# Fitting a nanobody to a LuxR family regulator

How can a binder grip a surface that is both charged and greasy? On this target, a LuxR family transcriptional regulator, a largely helical site mixes lysines and arginines with nonpolar side chains and exposed backbone. A nanobody must cover the nonpolar parts without leaving polar groups short of partners.

Target sequence: MASITLSIADDHPIVLHSIKLVVERQPLLQLRHVCDSGRELLSALTREPTDLVLTDLTMPAQGGSYDGLALLRAVRAAAPRSRVIVLTAQSNVAMLTKAMQLGALALVGKSDPAKEIIRACMHVYAGATHHLSPAMRKNMEDDRSAHTRDCNLTQKELDVVRLTAMGLSLSEIAMQYRRSVSTVASQKSTAMRKLGVHSTADLIRYATENGLA

Starting nanobody: QVQLVESGGGLVQAGDSLRLSCAASGRTYLLNVMAWFRQAPGKEREFVAAIDLFINDTYYADSVRGRFTISKDNAKNTVNLRMNSLKSEDTAIYYCAAVRFIDDDRLSPPSQYDYWGQGTQVTVSS

Structure prediction before any mutation:
């Protein structure tokens, strides 16, 4: 069975200790780097990249050079195969959205139960690219269209609708979400049925007119 | 690839108990959620129960809460559904389902699940 390597970074020793205790209970996760700064994290990843990186966004850098988003860019450059999970107290949706745009594959709130760290790690390793813990999901969903909630689309169905409306093929969507093409096709078909649309063209029009794209 | 095989179905009397098992094979360490669904004749497939395999959270449809228990057996790589106090309304084909992950915590839609077993019949006679 594969061992999943993990780096963690946070400038609060209590948070690092809590993460270590939780990670030690999951035998598939092997903690390789425990870092108290962005600089230390980047140095460690340069020497030995890990499968996953769990990092805080709000670690002050000496001299101010590694804020949260700059650190994320630097981690992606230093360890391009590493999958990044953000553990944060931040609730600002614009900043959280930007972190996802810069390559974070998951957001976990520091107010969430510690087990949500394990869920995020295992989801991202299994191929999740937009994993949100309960606290993060609540923050982000408060900004979503009420129309989408009324249609009762699952997140996977909504993702397929949005990406289809942006012009991605079923194969491209499947690649991005690490699903089979047949699974994505089924999800698209189910979404179309729930929305009452009967063609891909109608789906794209619906998504555009209702602010889903 | 992942394959799911259900077992343990059969004919029982109302009030009896029954235990279904789902054996998973293949690349099972990528699976985060396994679930049971059921389909009665003429009805749509409905959610019964789910378990998050790595954090052991369990979820139940209201119609079975308190009567059914989903659990995993790591030694056998199986997920079980213990069904107590069975009613004639529980008669259905029971399907095991699995998925690598669910992003939005909505576990009940069948479209969330990527892998499906062939199903096992449970018949509850009065």
């Amino acid at each position: 069975m594969a061992s999943i390597t993990l780096s963690i970074a946070d400038d609060h020793p209590i948070v690092l200790h809590s993460i270590k205790l939780v990670v030690e209970r999951q035998p598939l996760l092997q903690l390789r780097h425990v870092c108290d700064s962005g600089r230390e994290l980047l140095s460690a990843l340069t020497r030995e990249p890990t499968d996953l990186v769990l990092t805080d966004l709000t670690m002050p850098a000496q001299g101010g050079s590694y804020d949260g988003l700059a650190l994320l860019r630097a981690v992606r450059a230093a360890a391009p195969r590493s999958r990044v999970i953000v553990l944060t107290a931040q609730s600002n949706v614009a900043m959280l959205t930007k972190a996802m745009q810069l390559g974070a594959l998951a957001l976990v709130g520091k107010s969430d139960p510690a087990k949500e760290i394990i869920r995020a790690c295992m989801h991202v390793y299994a191929g999740a690219t937009h994993h949100l813990s309960p606290a993060m999901r609540k923050n982000m969903e408060d900004d979503r269209s009420a129309h989408t909630r009324d249609c009762n689309l699952t997140q996977k169905e909504l993702d397929v609708v949005r990406l289809t409306a942006m012009g991605l093929s079923l194969s491209e969507i499947a690649m991005q979400y690490r699903r089979s093409v047949s699974t994505v096709a089924s999800q698209k078909s189910t979404a179309m049925r729930k929305l009452g649309v009967h063609s891909t063209a109608d789906l794209i029009r619906y998504a555009t007119e209702n602010g889903l794209a | 690839q992942v394959q799911l095989v259900e077992s343990g179905g059969g004919l029982v009397q109302a009030g009896d108990s029954l235990r279904l098992s789902c054996a998973a094979s293949g690349r099972t360490y990528l699976l985060n959620v396994m679930a049971w669904f059921r389909q009665a004749p003429g009805k749509e497939r409905e959610f019964v129960a789910a378990i998050d395999l790595f954090i052991n959270d369990t979820y139940y449809a209201d119609s079975v809460r308190g009567r059914f228990t989903i659990s995993k057996d790591n030694a056998k790589n199986t997920v079980n559904l213990r069904m107590n106090s069975l009613k004639s309304e529980d008669t259905a084909i029971y399907y095991c389902a699995a998925v690598r992950f669910i992003d939005d915590d909505r576990l009940s839609p069948p479209s969330q699940y990527d892998y499906w077993g062939q199903g096992t019949q449970v018949t509850v006679s009065s």

All structures and binding outcomes here are computed predictions, with no experiment behind them. Residues are numbered sequentially along each chain, not by an antibody scheme. Each candidate is built from and compared with the incumbent, the best design so far.

## 1. Is p.Asp52Trp predicted to be deleterious to binding?

No; it is predicted to be advantageous, and this candidate becomes the incumbent. In CDR2, Asp52 forms a salt bridge with the target's Arg119, whereas tryptophan lies against both Arg119 and His123. The binder's Arg100 also gains contact with target Ala126, and its Ile102 backbone hydrogen-bonds to His123, although its Asp57 now sits near the like-charged target Glu116. A broad ring suits arginine and histidine neighbours, which plausibly repays the lost ion pair.

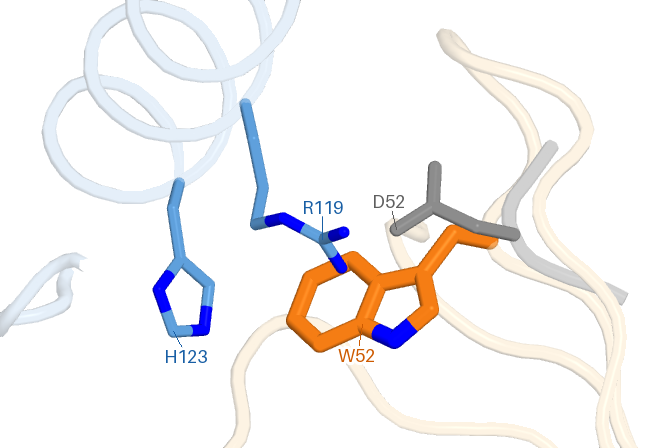
p.Asp52Trp beside Arg119 and His123, with the old side chain gray, the new one orange and target residues blue. Only one of the repeated predictions is pictured each time, with dashes for its possible hydrogen bonds; some don't hold up in repeat predictions, and the text doesn't count them.

## 2. Is modelled binding gained or reduced with p.Asn56Asp?

Gained, so the mutation is carried forward. Neither side chain at this CDR2 position keeps steady contact with the target, so contacts do not explain the result. Added negative charge may suit the basic site from a distance.

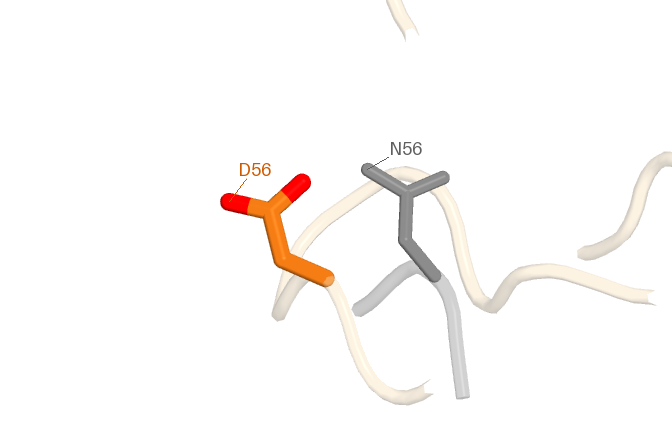
p.Asn56Asp, with no target residue close enough to draw.

## 3. Is p.Tyr29Phe + p.Phe101Leu + p.Asp104Gly + p.Asp105Arg predicted to bind better, worse or the same?

Far worse, and the binder shifts on the target. In CDR1, residue 29 loses contact with target Met1. In CDR3, Leu101 keeps the target's Ala126, Gly127 and Ala128 but loses His123 and Arg179, while residue 104 trades a faint touch on Lys156 for one on Arg137. Residue 105 gives up its salt bridge with target Arg137 and puts positive charge near Arg119. That reversal looks unfavourable, but no single mutation can be blamed.

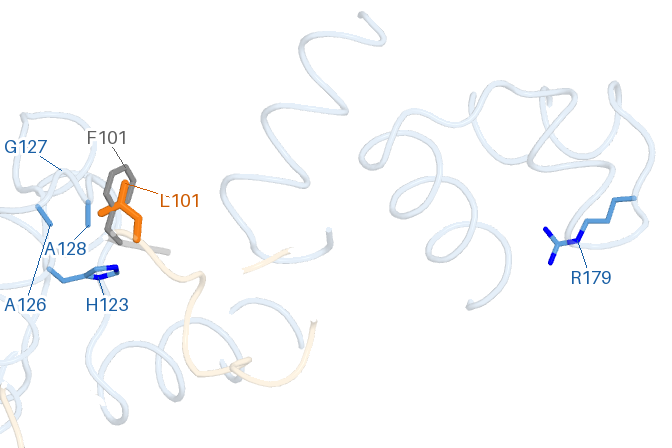
p.Phe101Leu with target His123, Ala126, Gly127, Ala128 and Arg179.

## 4. Is p.Ile55Val expected to be deleterious to binding?

Yes, deleterious in the prediction, so the incumbent stays. Both side chains at this CDR2 position rest against the target's Lys115, Ile118 and Arg119. With one carbon fewer, valine may fill the space less snugly. Contacts also change elsewhere: binder Tyr29 gains target Tyr125, while binder Asp105 stops nestling against Arg137.

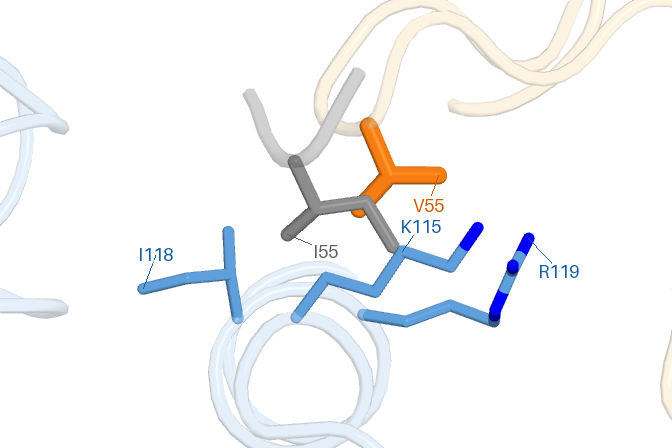
p.Ile55Val against target Lys115, Ile118 and Arg119.

## 5. Is predicted binding gained or reduced with p.Ile55Val + p.Phe101Gly + p.Asp103Tyr + p.Asp105Asn?

Greatly reduced, and the model cannot place the binder reliably. Besides trimming residue 55, the candidate removes the Phe101 ring that covers target His123 and Ala126 to Ala128. It also neutralises Asp103 and Asp105, which pair with the target's Arg179 and Arg137, respectively. Any of these losses could contribute.

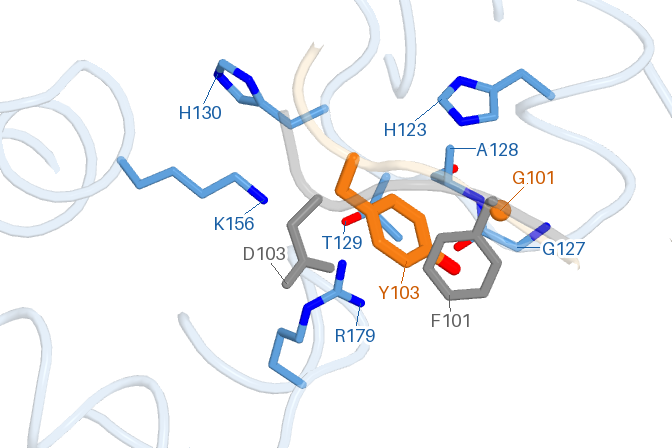
p.Asp103Tyr + p.Phe101Gly laid onto the earlier pose, near target His123, Gly127, Ala128, Lys156 and Arg179.

## 6. Is p.Asn32Leu better, worse or the same for modelled binding?

Far worse, with no dependable binding arrangement. Asn32, in CDR1, fits against the target's Met122 and His123 and hydrogen-bonds to the Met122 backbone. Leucine is similar in size but its side chain cannot make that bond, which suggests that this spot needs a polar partner.

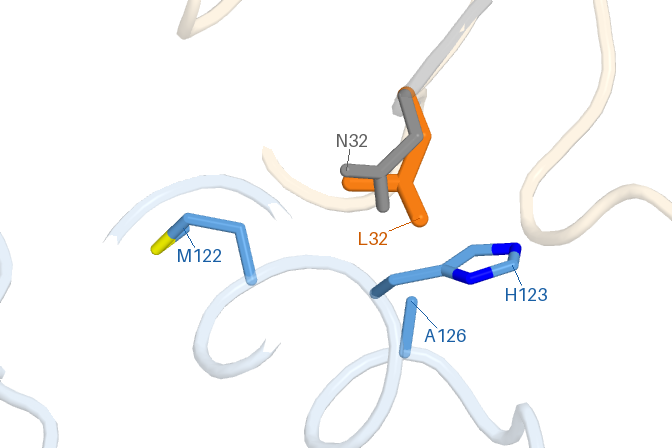
p.Asn32Leu laid onto the earlier pose, beside target Met122, His123 and Ala126.

## 7. Is p.Phe54Gly deleterious to computed binding?

Yes, severely, and the binder's placement becomes uncertain. Phe54, in CDR2, covers a nonpolar patch formed by the target's Leu28 and Met122. Glycine leaves no side chain to bury there, probably removing a hydrophobic anchor, and may also loosen the loop.

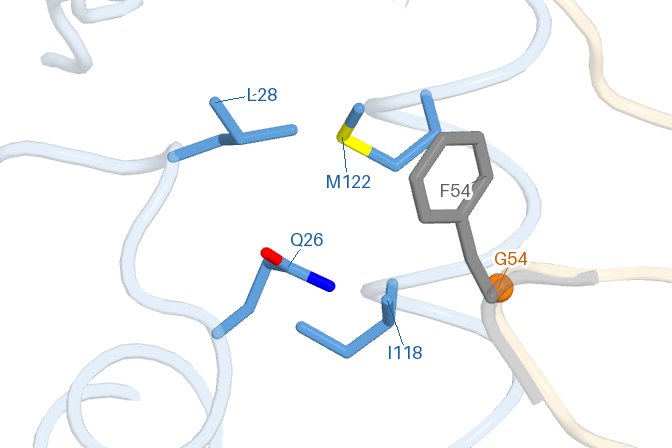
p.Phe54Gly laid onto the earlier pose, near target Gln26, Leu28, Ile118 and Met122.

## 8. Is expected binding gained or reduced with p.Phe54Leu?

Greatly reduced, and the binder docks differently. Leu54 meets the target's Ala126 instead of Leu28 and Met122. Taken with the glycine result, this suggests that being nonpolar is not enough: the patch seems to need the reach and flat face of the ring.

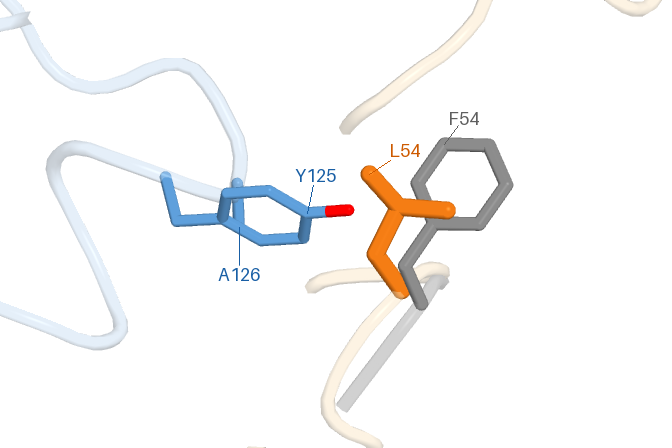
p.Phe54Leu with the old binder laid onto the new pose, near target Tyr125 and Ala126.

## 9. Is p.Tyr29His predicted to be better, worse or the same as the incumbent?

About the same, so it is not adopted. Tyr29 leans on the target's Met1, whereas histidine only grazes Leu28, and binder Phe101 also loses contact with target Arg179. Neither lost contact appears to contribute much.

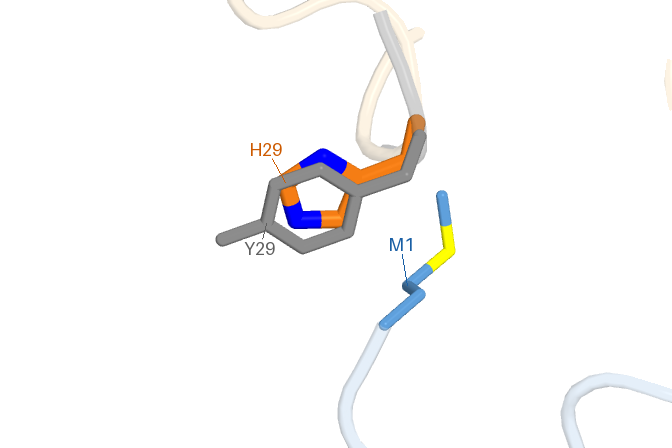
p.Tyr29His near target Met1.

## 10. Is p.Tyr29Phe + p.Ile55Phe + p.Phe101Leu + p.Asp105Arg deleterious to modelled binding?

Yes, strongly, and no trustworthy complex emerges. Residue 29 loses its hydroxyl, and residue 55 brings a bulky ring to the spot beside target Lys115, Ile118 and Arg119. Residue 101 loses its ring, while the acidic partner of target Arg137 turns positive. Three of these mutations also appear in candidate 3, but their effects remain entangled.

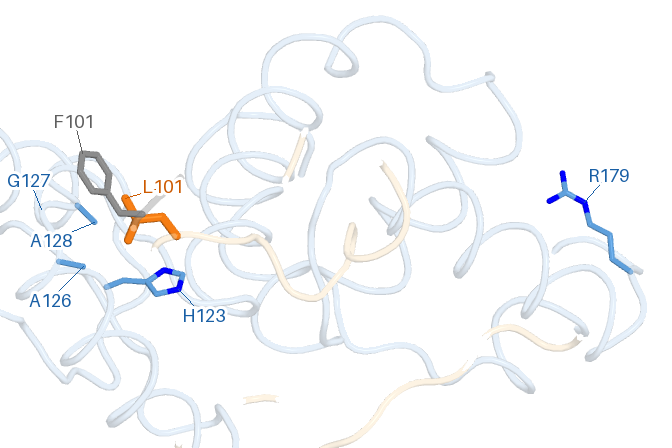
p.Phe101Leu with target His123, Ala126, Gly127, Ala128 and Arg179.

## 11. Is computed binding gained or reduced with p.Arg100Phe?

Sharply reduced, leaving the binder without a well-defined position. Arg100, in CDR3, hydrogen-bonds to the backbone of the target's Ala126. That residue lies at the end of a helix, where free carbonyls welcome a positively charged donor. Phenylalanine offers neither charge nor donor, a likely reason for the loss.

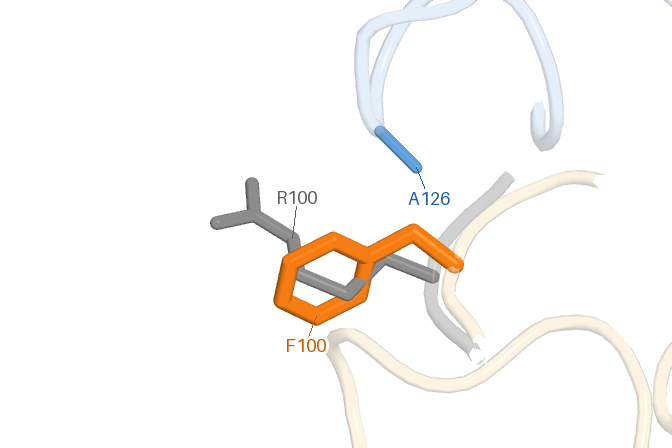
p.Arg100Phe laid onto the earlier pose, beside target Ala126.

## 12. Is p.Ile55Val + p.Phe101Thr + p.Asp104Gly + p.Gln112Glu predicted to bind better, worse or the same?

Better, and all four mutations enter the new incumbent. Thr101 keeps the target's His123, Ala126, Gly127 and Ala128, loses Arg179, and hydrogen-bonds through its backbone to Lys156. Gly104 gives up a marginal contact with that lysine, while Glu112 in CDR3 now brushes it. Val55 retains its neighbours, and binder Asp105 no longer sits near the like-charged target Glu141.

The credit belongs to the combination. Since p.Ile55Val alone is predicted to weaken binding, it may be a passenger here, or behave differently in this company.

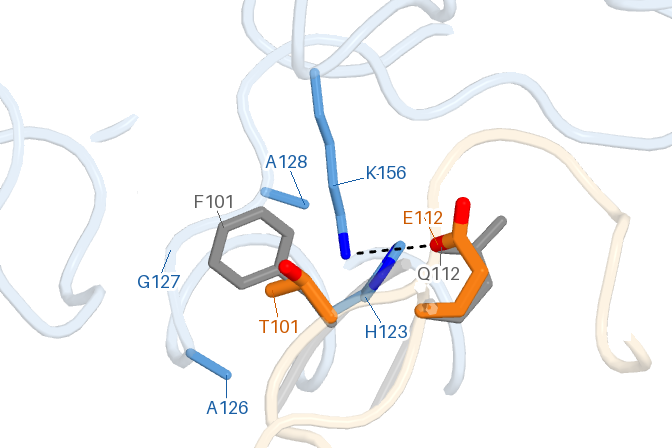
p.Phe101Thr + p.Gln112Glu with the old binder laid onto the new pose, near target His123, Ala126, Gly127, Ala128 and Lys156.

## 13. Is p.Leu30Glu + p.Phe54Asn + p.Asp103Tyr + p.Asp105Gln expected to be deleterious to binding?

Yes, severely, and the model settles on no reliable arrangement. Polar side chains replace Leu30, which rests on target Tyr125, and Phe54, which covers Leu28 and Met122. Also replaced are Asp103, bonded to the target's Gln155 backbone, and Asp105, which touches Arg137. The outcome fits the earlier sensitivity of position 54 without isolating it.

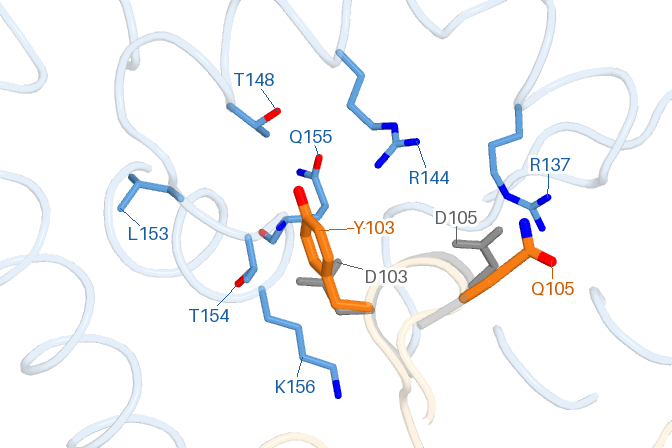
p.Asp103Tyr + p.Asp105Gln laid onto the earlier pose, near target Arg137, Thr154, Gln155 and Lys156.

## 14. Is modelled binding gained or reduced with p.Asp103Leu?

Reduced, so aspartate stays. Asp103 accepts a hydrogen bond from the backbone of the target's Gln155, whereas leucine finds no lasting contact. A hydrogen-bond acceptor seems more useful here than nonpolar bulk.

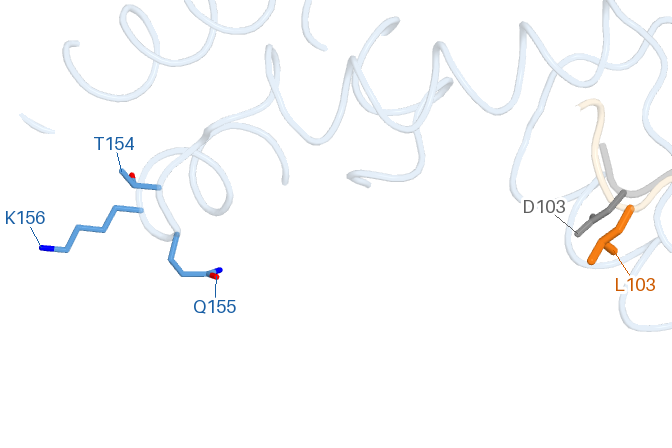
p.Asp103Leu near target Thr154, Gln155 and Lys156.

## 15. Is p.Thr101Val better, worse or the same for predicted binding?

About the same, and the incumbent keeps threonine. Valine has nearly the same shape and still touches the target's His123, Ala126, Gly127 and Ala128, though the backbone hydrogen bond to Lys156 disappears. Neither that bond nor the hydroxyl appears essential.

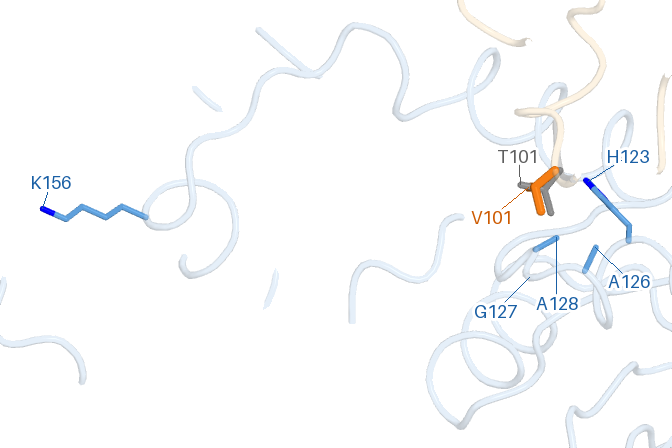
p.Thr101Val with target His123, Ala126, Gly127, Ala128 and Lys156.

## 16. Is p.Thr101Leu deleterious to computed binding?

Yes, strongly. Leucine retains the target's Ala126, Gly127 and Ala128 but loses His123 and the backbone bond to Lys156. Valine manages without that bond, and the larger phenylalanine fits in earlier designs, so neither the bond nor size alone explains the drop. Shape is a likelier cause: phenylalanine, threonine and valine all reach His123, whereas leucine misses it here and in candidate 3.

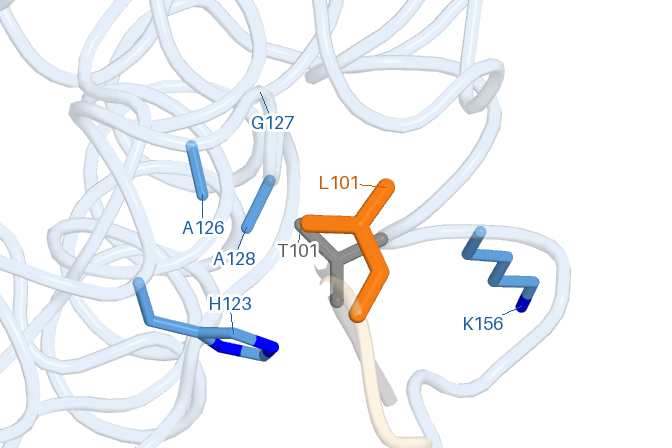
p.Thr101Leu with target His123, Ala126, Gly127, Ala128 and Lys156.

## Which design comes out best?

Candidate 12 does, with a confidently modelled interface and far better predicted binding than the starting nanobody. It carries p.Asp52Trp + p.Ile55Val + p.Asn56Asp + p.Phe101Thr + p.Asp104Gly + p.Gln112Glu.

Final sequence: QVQLVESGGGLVQAGDSLRLSCAASGRTYLLNVMAWFRQAPGKEREFVAAIWLFVDDTYYADSVRGRFTISKDNAKNTVNLRMNSLKSEDTAIYYCAAVRTIDGDRLSPPSEYDYWGQGTQVTVSS

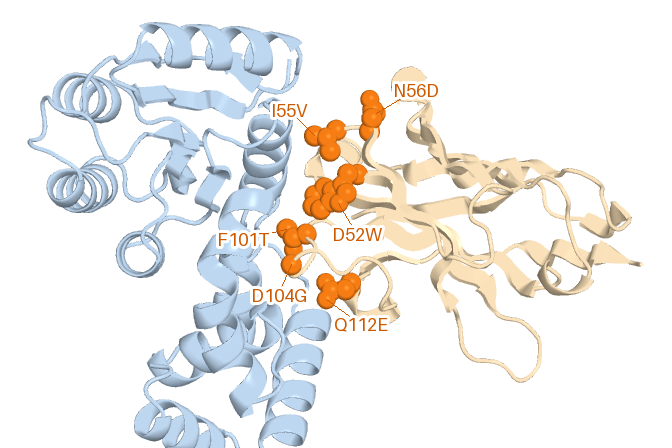
The final complex, with the target pale blue, the binder pale orange and side chains that differ from the start as orange spheres.

## What does this target want from a binder?

The predictions favour a close fit along the target helix from Lys115 to Ala126. That means tryptophan at binder position 52 against Arg119 and His123, phenylalanine at 54 over Leu28 and Met122, and a branched aliphatic residue at 55, where isoleucine beats valine in the only direct comparison. At 101, threonine and valine serve about equally, both touching His123.

They also favour polar side chains that meet the target's backbone: the binder's Asn32 at Met122, Arg100 at Ala126 and Asp103 at Gln155. Aspartate helps at 56 without direct contact, and position 29 tolerates histidine. The binder's Leu30, Asp57 and Asp105 contact target Tyr125, the Lys115/Arg119 pair and Arg137, respectively, but none is tested alone.

The predictions argue against making positions 32, 100 or 103 nonpolar, removing the ring at 54, and placing leucine at 101. Arginine at 105 is also suspect, though it appears only alongside other mutations.